# Nanobody design against ribonuclease VapC from Halococcus

The nanobody covers a surface formed mostly by the C-terminal part of Halococcus ribonuclease VapC, where hydrophobic side chains and exposed backbone lie among several acidic residues. Every structure and every effect on binding described here comes from computation rather than experiment.

Target sequence: MICIDSNVWIYYLDATTPEHDRVRAPMRSALAERSVFVNAVVPLEVTHYLTKRRTGDESFVERFIGLETLTVEALDLNAVRRAHELLTEHPHLGIGGRDASLVAAMERRGVDDLWTHDTGLKRLGERLEWLVVTDPVEDS

Starting nanobody: QVQLVESGGGLVQAEGSLRLSCLVSGDIPSSYYWGWYRQAPGKQREFVARIKGDGTIMYADSVRGRFTISKDNSKKTLYLQMGSLQPEDTAVYYCRLTRLGSYWGQGTQVTVSS

Computed backbone of the complex, before any changes:
């Protein structure tokens, strides 16, 4: 099971982004071969982006939400408390509350693979022994 | 195809030693991380040790000072030297190669008797 951050989703789904060609092949393979995990923040961010960029084209949003291999973890108060602990334990990495909430959800469900282009999350992956962070923009 | 095959598991008494091996077949980019994980009965799979693409080595706190990870690039083999083994180290041990791809071995059983 793999966690895919919003920036990687956006680069994959929006062919106008400079990063699109870098993530296209790895994303296609991951979606064909692996179960995908996110917390509710990721689809909220992705659908917000697509709505602004693709006004009136709901087919992209519907295809994203309707992915059968997509597991969406709710953002509950326990996840918020764990996210707060992560932010406190790891100051100055450049991670925000949404980043910590995603990692908290991964930790809770035993998901250790994260794909992201975010520098703060890449640094967090150097601090958390269980967390494997891959940047498909750089590593492709 | 990338394939990973672990060996070297078995039954050992507490304070004993084992050396695990993982033979890798196929082509793996040098940027890949090479690591060991373990899963005890009824528990989640947990990280044990890793060699990153730049050669940086990481250990879980529970094994630091007792276990040593290494690799031989010419033999395409990852090793885990386990010393001062305790019953709590009883688990199935998996080797893993990861970056864009994620490849797991079938696992090898390590049982530490008291």
């Amino acid at each position: 099971m793999i966690c895919i951050d919003s920036n990687v989703w956006i680069y994959y789904l929006d062919a106008t982004t400079p990063e699109h060609d870098r993530v296209r092949a790895p994303m296609r393979s991951a979606l064909a071969e692996r179960s995908v995990f996110v917390n509710a923040v990721v689809p909220l961010e992705v659908t917000h982006y697509l709505t602004k960029r693709r006004t009136g084209d709901e087919s992209f949003v519907e295809r994203f939400i309707g992915l059968e291999t997509l597991t969406v973890e709710a953002l509950d108060l326990n996840a918020v408390r764990r996210a707060h602990e992560l932010l406190t334990e790891h100051p100055h990495l450049g991670i925000g509350g949404r980043d910590a909430s995603l990692v908290a959800a991964m930790e809770r469900r035993g998901v250790d693979d994260l794909w992201t282009h975010d520098t703060g999350l890449k640094r967090l992956g150097e601090r958390l022994e269980w967390l494997v962070v891959t940047d498909p923009v750089e590593d492709s | 195809q990338v394939q990973l095959v672990e060996s070297g598991g078995g039954l050992v008494q507490a304070e004993g030693s084992l050396r695990l091996s993982c033979l890798v077949s196929g082509d793996i980019p040098s940027s890949y991380y090479w690591g060991w994980y373990r899963q005890a009965p009824g528990k989640q799979r947990e990280f044990v040790a890793r060699i990153k693409g730049d050669g940086t080595i990481m250990y879980a706190d529970s094994v630091r000072g007792r276990f040593t990870i290494s690799k031989d690039n010419s033999k395409k083999t990852l090793y885990l030297q386990m010393g001062s083994l305790q019953p709590e180290d009883t688990a199935v041990y998996y080797c893993r190669l990861t970056r864009l791809g994620s490849y797991w071995g079938q696992g090898t059983q390590v049982t530490v008797s008291s």

Residues are numbered sequentially along each chain, not by an antibody scheme. At the start, the binder's CDR3 lies along the target's V132–T134 strand and reaches its acidic D112, D113 and D139, while CDR2 and nearby framework residues surround target E129.

Step 1. R50K/R99T leaves the nanobody a much weaker predicted binder. In the starting design, R50 in CDR2 hydrogen-bonds to the backbone of target E129. R99 in CDR3 makes backbone hydrogen bonds with target V133 and T134 and a salt bridge with D139. The variant cannot be placed reliably on the target, so its contacts are unknown and neither change can be blamed alone.

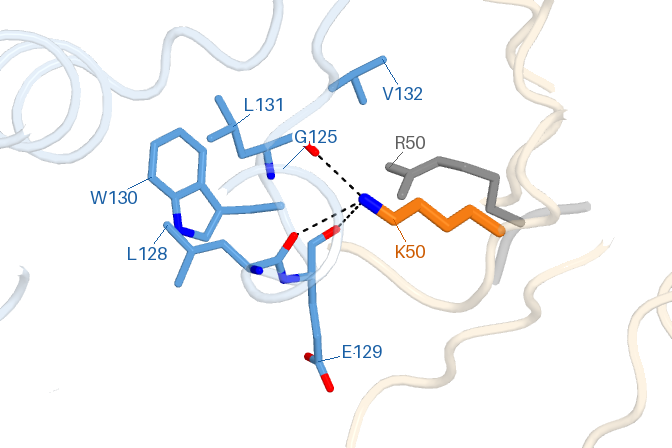
R50K near target E129, W130 and V132, with the old side chain gray, the new one orange and target residues blue. Throughout, dashed lines are the polar contacts of just the one model drawn; the discussion ignores those that don't recur across predictions.

Step 2. Benchmarked against the starting design, the T98M/S102Y variant ranks lower for predicted binding. Both positions are in CDR3, where T98 rests on target V132 and S102 grazes target R34 and D113. The larger side chains may be hard to accommodate, but the modelled complex is too uncertain to show it.

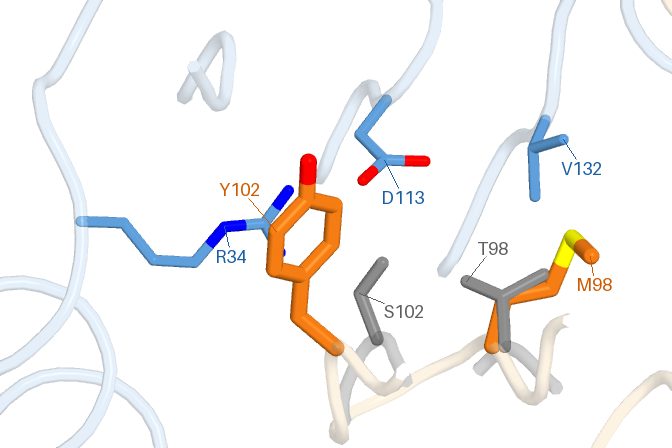
T98M and S102Y with target R34, D113 and V132.

Step 3. With K52R in place, the binder is predicted to roughly match the starting design. This CDR2 lysine only brushes target E126, whereas arginine lies against it and hydrogen-bonds to the backbone of target G125. Binder R99 meanwhile loses its bond to the backbone of target V133, which may cancel the gain. The change is not kept.

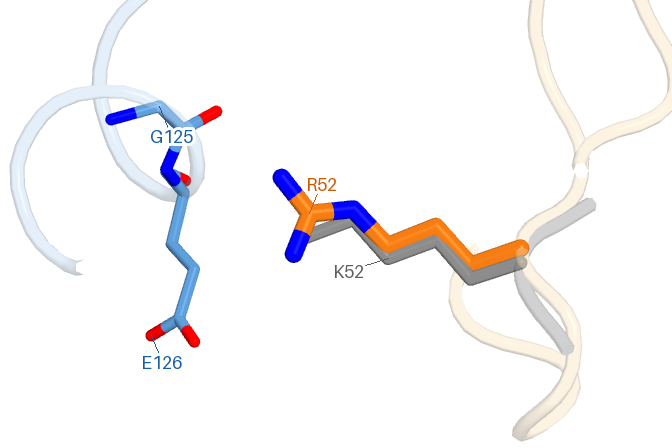
K52R beside target G125 and E126.

Step 4. The pair under evaluation is Y33L/R99H, and the result is a looser predicted binder than the starting design. It replaces the CDR1 ring that sits on target V132 and the arginine that pairs with target D139. Either loss could matter, and no dependable model shows what leucine and histidine do instead.

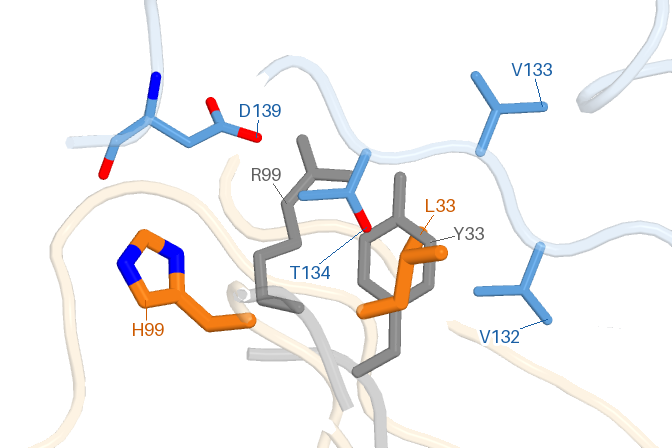
Y33L and R99H with target V132, V133, T134 and D139.

Step 5. Y33H/R99G makes the nanobody a stronger predicted binder, and this becomes the best design so far. H33 only skims target V132 and V133, where tyrosine sat firmly on V132. G99 keeps the backbone hydrogen bond to target T134 but gives up the bond to V133 and the salt bridge with D139. These reduced contacts do not explain the gain, and the credit cannot be divided between the two changes.

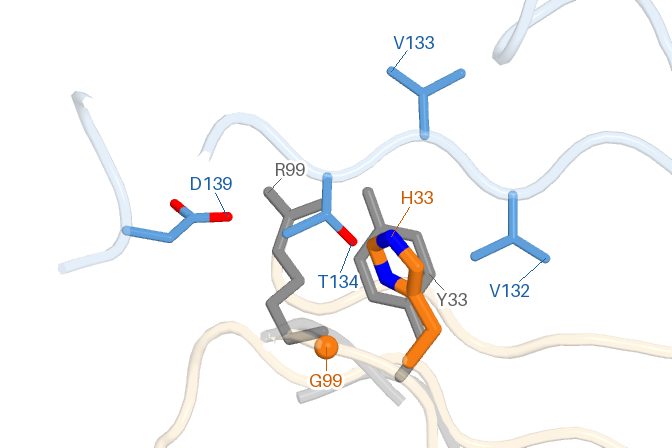
Y33H and R99G with target V132, V133, T134 and D139.

Step 6. Compared with the best design so far, the S102D variant ranks higher for predicted binding and is carried forward. Serine hardly reaches target R34, but aspartate forms a salt bridge with it. That pairing seems to outweigh the like charge of nearby target D113. Elsewhere, R96 in the binder's CDR3 loses both its unfavorable approach to R34 and its salt bridge with D113, and binder S31 comes to rest on target D139.

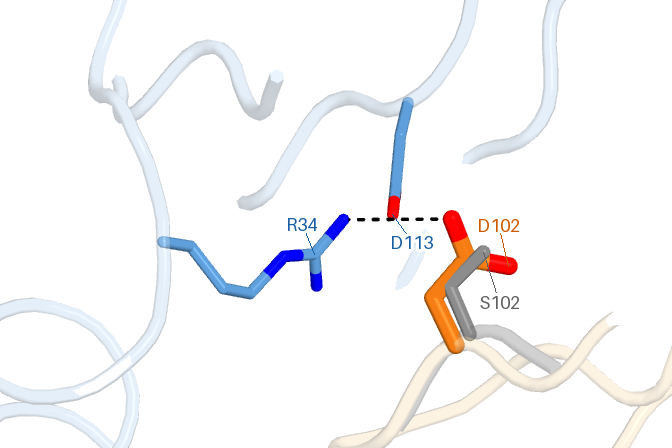
S102D beside target R34 and D113.

Step 7. With S31T/Y59K in place, the binder is predicted to outbind the best design so far, and both changes are kept. T31 in CDR1 lies against target D139, as serine did. K59 in CDR2, like the tyrosine before it, has only slight contact with target E129. A positive charge may suit this acidic neighborhood, but the contacts show no clear cause.

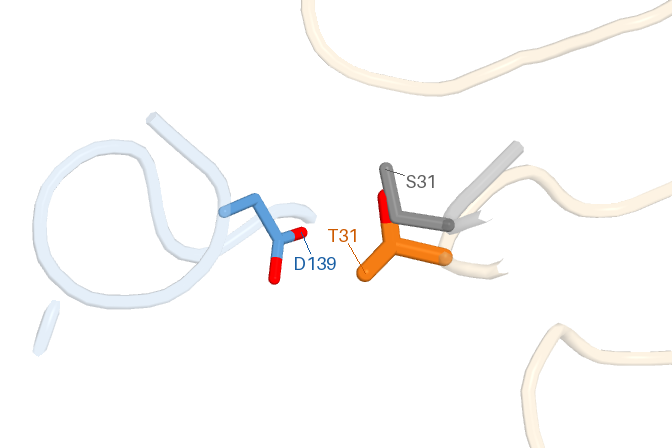
S31T next to target D139.

Step 8. T31Y/M58Y is evaluated next, and the result is a far looser predicted binder than the best design so far. Y31 still meets target D139. In CDR2, M58 lies along target R127, L128 and E129, whereas Y58 sits on E129 and W130, and the whole binder shifts. Binder H33 and R50 settle on target V132, R50 replaces R96 as the partner of target D112, and framework F47 and D61 draw away from E129. The added bulk may force a poorer fit.

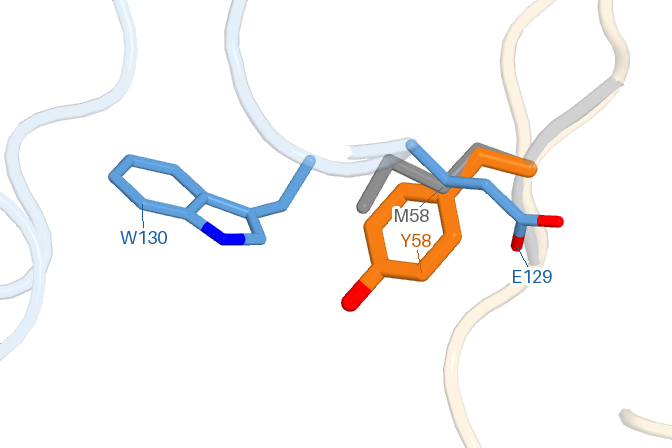
M58Y with target E129 and W130, the old binder laid onto the new pose.

Step 9. G99E leaves the nanobody a much weaker binder in the prediction. In the best design so far, G99 lightly touches target W115 and T134, and the variant has no trustworthy placement. Glutamate may be repelled by target D139, which paired with the original arginine, or the loop may need the backbone freedom of glycine.

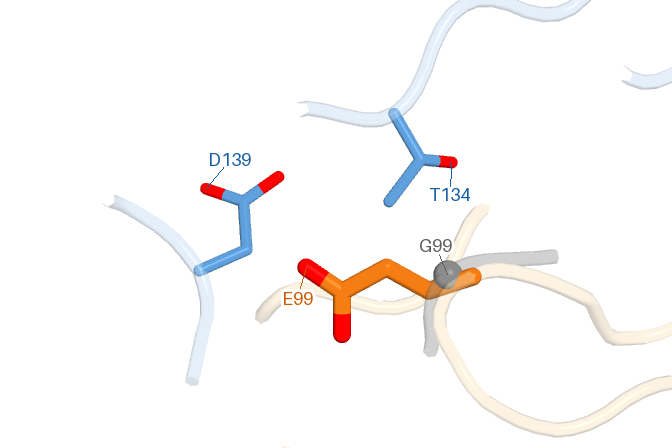
G99E with target T134 and D139.

Step 10. Set against the best design so far, the K59I/D102P variant ranks far lower for predicted binding. Position 59 stays at the fringe of target E129. P102 rests against target R34 but cannot form a salt bridge, while binder R96 regains its pairing with target D113. The lost charge pair is a plausible cost, though proline's rigid backbone or removal of the lysine could contribute.

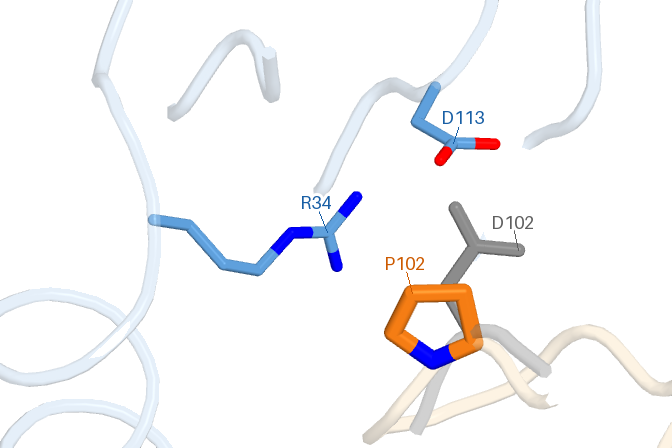
D102P beside target R34 and D113.

Step 11. With D102G in place, the binder is expected to underperform the best design so far. Glycine removes the like charge near target D113, but the salt bridge with target R34 dwindles to a glancing contact. As a single change, this supports the inference that attraction to R34 is worth more than the repulsion costs.

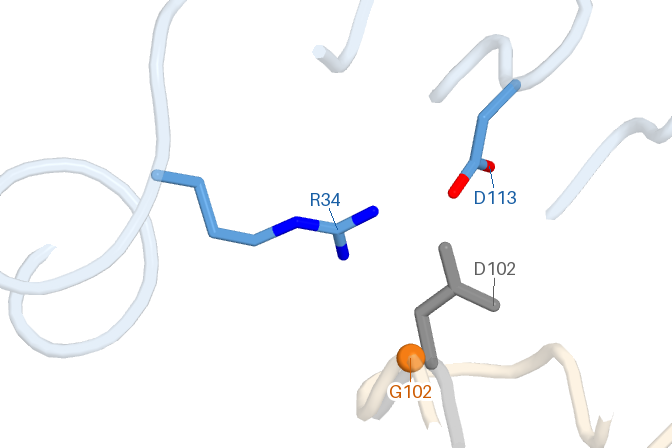
D102G beside target R34 and D113.

Step 12. The changes under evaluation are T98K/L100P, which give a much looser predicted binder than the best design so far. T98 covers target V132, and L100, also in CDR3, nestles among target P26, W115, P136, D139 and S140. The variant's position on the target is unresolved. Lysine brings charge to a nonpolar contact and proline constrains the loop, so either might disrupt the fit.

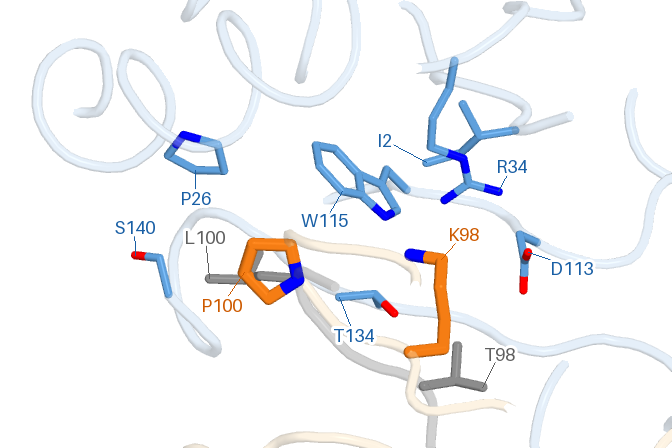
T98K and L100P with target residues including P26, R34, D113, W115 and T134.

Step 13. M58I/T98A makes the nanobody a far weaker predicted binder. Isoleucine gives up methionine's packing along target R127, L128 and E129 and only grazes G125 and E126. Alanine scarcely reaches target V132, which threonine covered. Thinner packing at both sites probably accounts for the drop, in unknown shares.

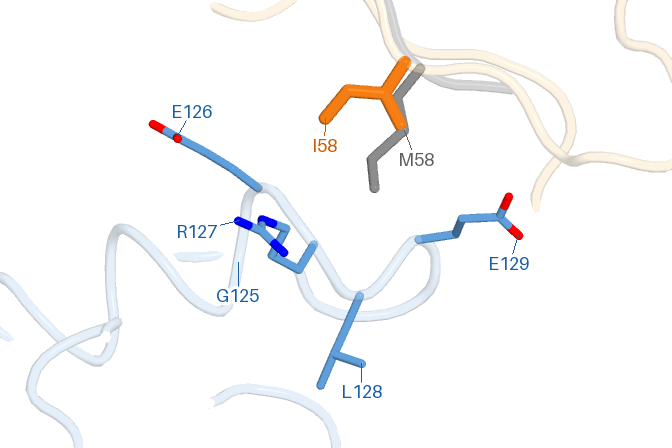
M58I beside the target stretch from G125 to E129.

Step 14. Benchmarked against the best design so far, the L100N variant ranks far lower for computed binding. Asparagine keeps the contact with target P26 but loses leucine's packing on W115, P136, D139 and S140. A polar amide seems a poor partner for tryptophan and proline rings, and a new contact between binder M58 and target E126 does not compensate.

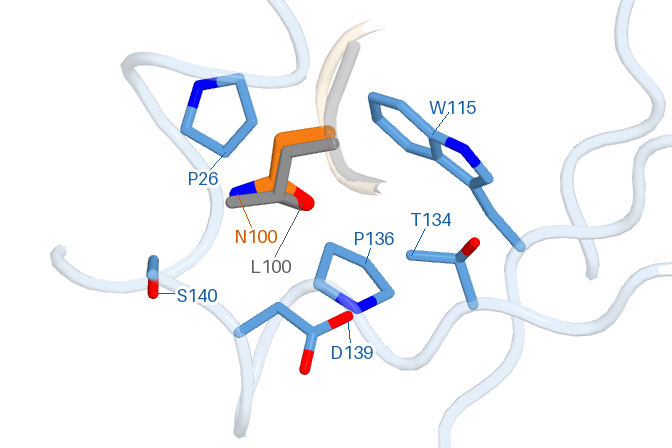
L100N with target P26, W115, P136, D139 and S140.

Step 15. With R50Y/R96V in place, the binder is predicted to fall far short of the best design so far. R50 donates a hydrogen bond to the backbone of target E129, and R96 forms a salt bridge with target D112. No reliable complex emerges for the variant. Removing two positive charges that face an acidic surface is a likely cause, though their effects cannot be separated.

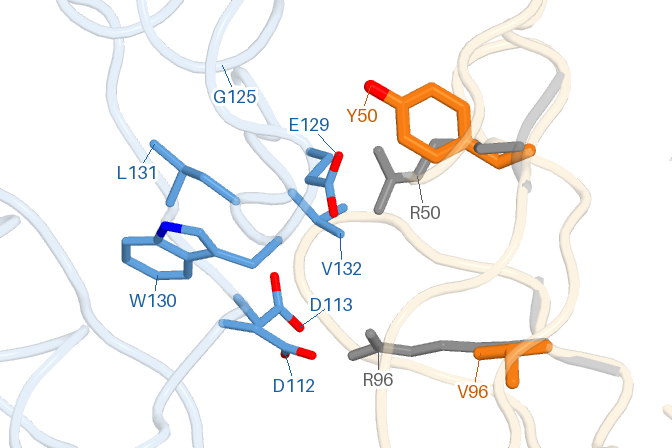
R50Y and R96V near target D112, D113, E129 and V132, the variant laid onto the earlier design's pose.

Step 16. H33M/K52S is evaluated, and the modelled binder is far looser than the best design so far. M33 sits more fully on target V132 than histidine does, while S52 loses lysine's light contact with target G125 and E126. Binder R50 gains hydrogen bonds to the target backbone at G125, L128 and L131. The contacts do not account for the drop, although losing a positive charge near E126 may play a part.

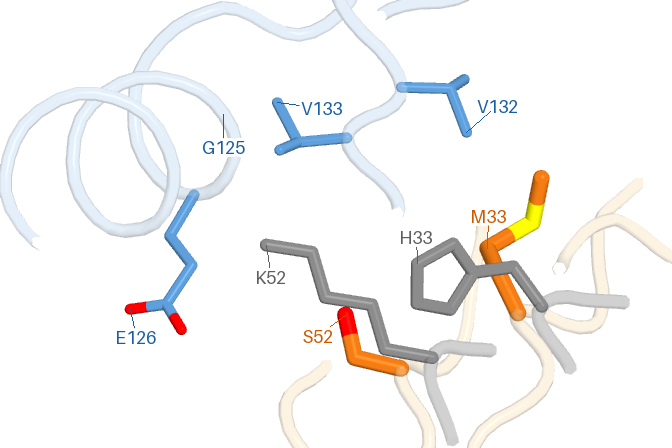
H33M and K52S with target G125, E126, V132 and V133.

Step 17. K59E/R96S leaves the nanobody a much weaker predicted binder. Glutamate puts a negative charge at a position bordering target E129, and serine removes the partner of target D112. The new contacts cannot be read with confidence, but both changes plausibly worsen the charge match with the target.

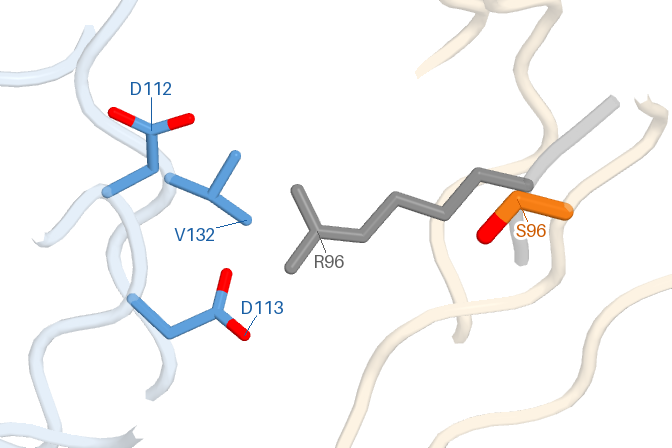
R96S with target D112, D113 and V132.

Step 18. Compared with the best design so far, the L100V variant ranks far lower for predicted binding. Valine still meets target P26, P136 and D139 but no longer lies against W115 or S140. Together with L100N, this suggests that the site needs leucine's reach as well as its hydrophobicity. Binder D54 also comes close to the like-charged target E126, which may add to the cost.

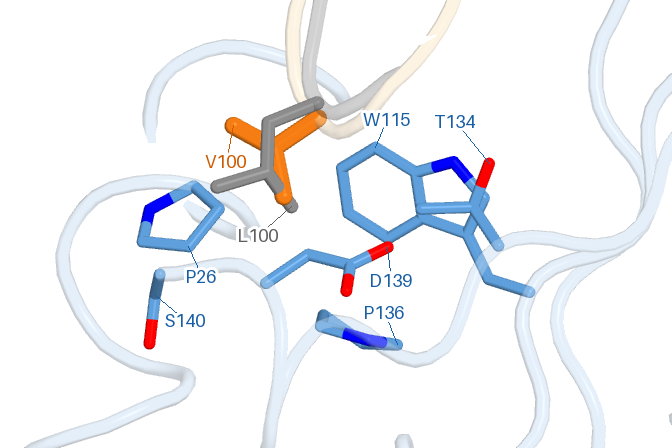
L100V with target P26, W115, P136, D139 and S140.

The best design overall is the one from step 7, carrying S31T/Y33H/Y59K/R99G/S102D. It is predicted to bind far better than the starting nanobody, and its interface is modelled with moderate confidence.

Final nanobody: QVQLVESGGGLVQAEGSLRLSCLVSGDIPSTYHWGWYRQAPGKQREFVARIKGDGTIMKADSVRGRFTISKDNSKKTLYLQMGSLQPEDTAVYYCRLTGLGDYWGQGTQVTVSS

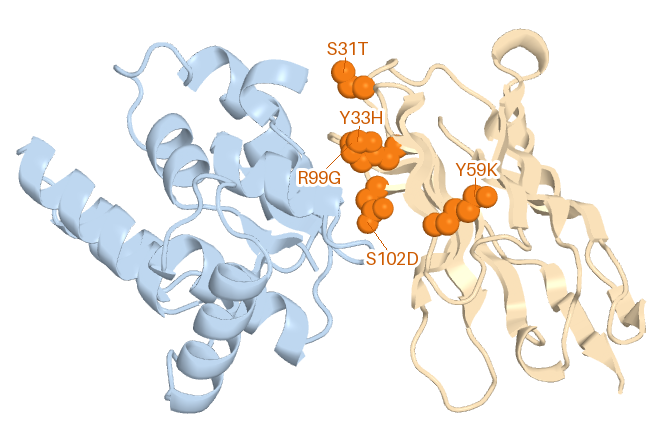
The whole final complex, with the target pale blue, the binder pale orange and the side chains that differ from the start as orange spheres.

On this target, the predictions favor a CDR3 that combines close packing with matched charges. The clearest preferences, each backed by single changes, are leucine at binder position 100, reaching target W115 and the neighboring prolines, and aspartate at 102, pairing with target R34. The interface also rests on binder R96 with target D112, T98 on target V132, M58 along target R127–E129, and R50 bonded to the backbone of target E129, though these were only changed in pairs. Framework F47 also lies against E129 and is untested. The pairs H33 with G99 and T31 with K59 are favored for reasons the contacts leave open.

The predictions disfavor a shorter or polar side chain at binder position 100, glutamate at 99 and loss of the acid at 102. They also disfavor the combinations that strip positive charge from 50, 52, 59 or 96, or that replace M58 or T98. Extra contacts alone are a poor guide, since variants that gain hydrogen bonds can have similar or much weaker predicted binding.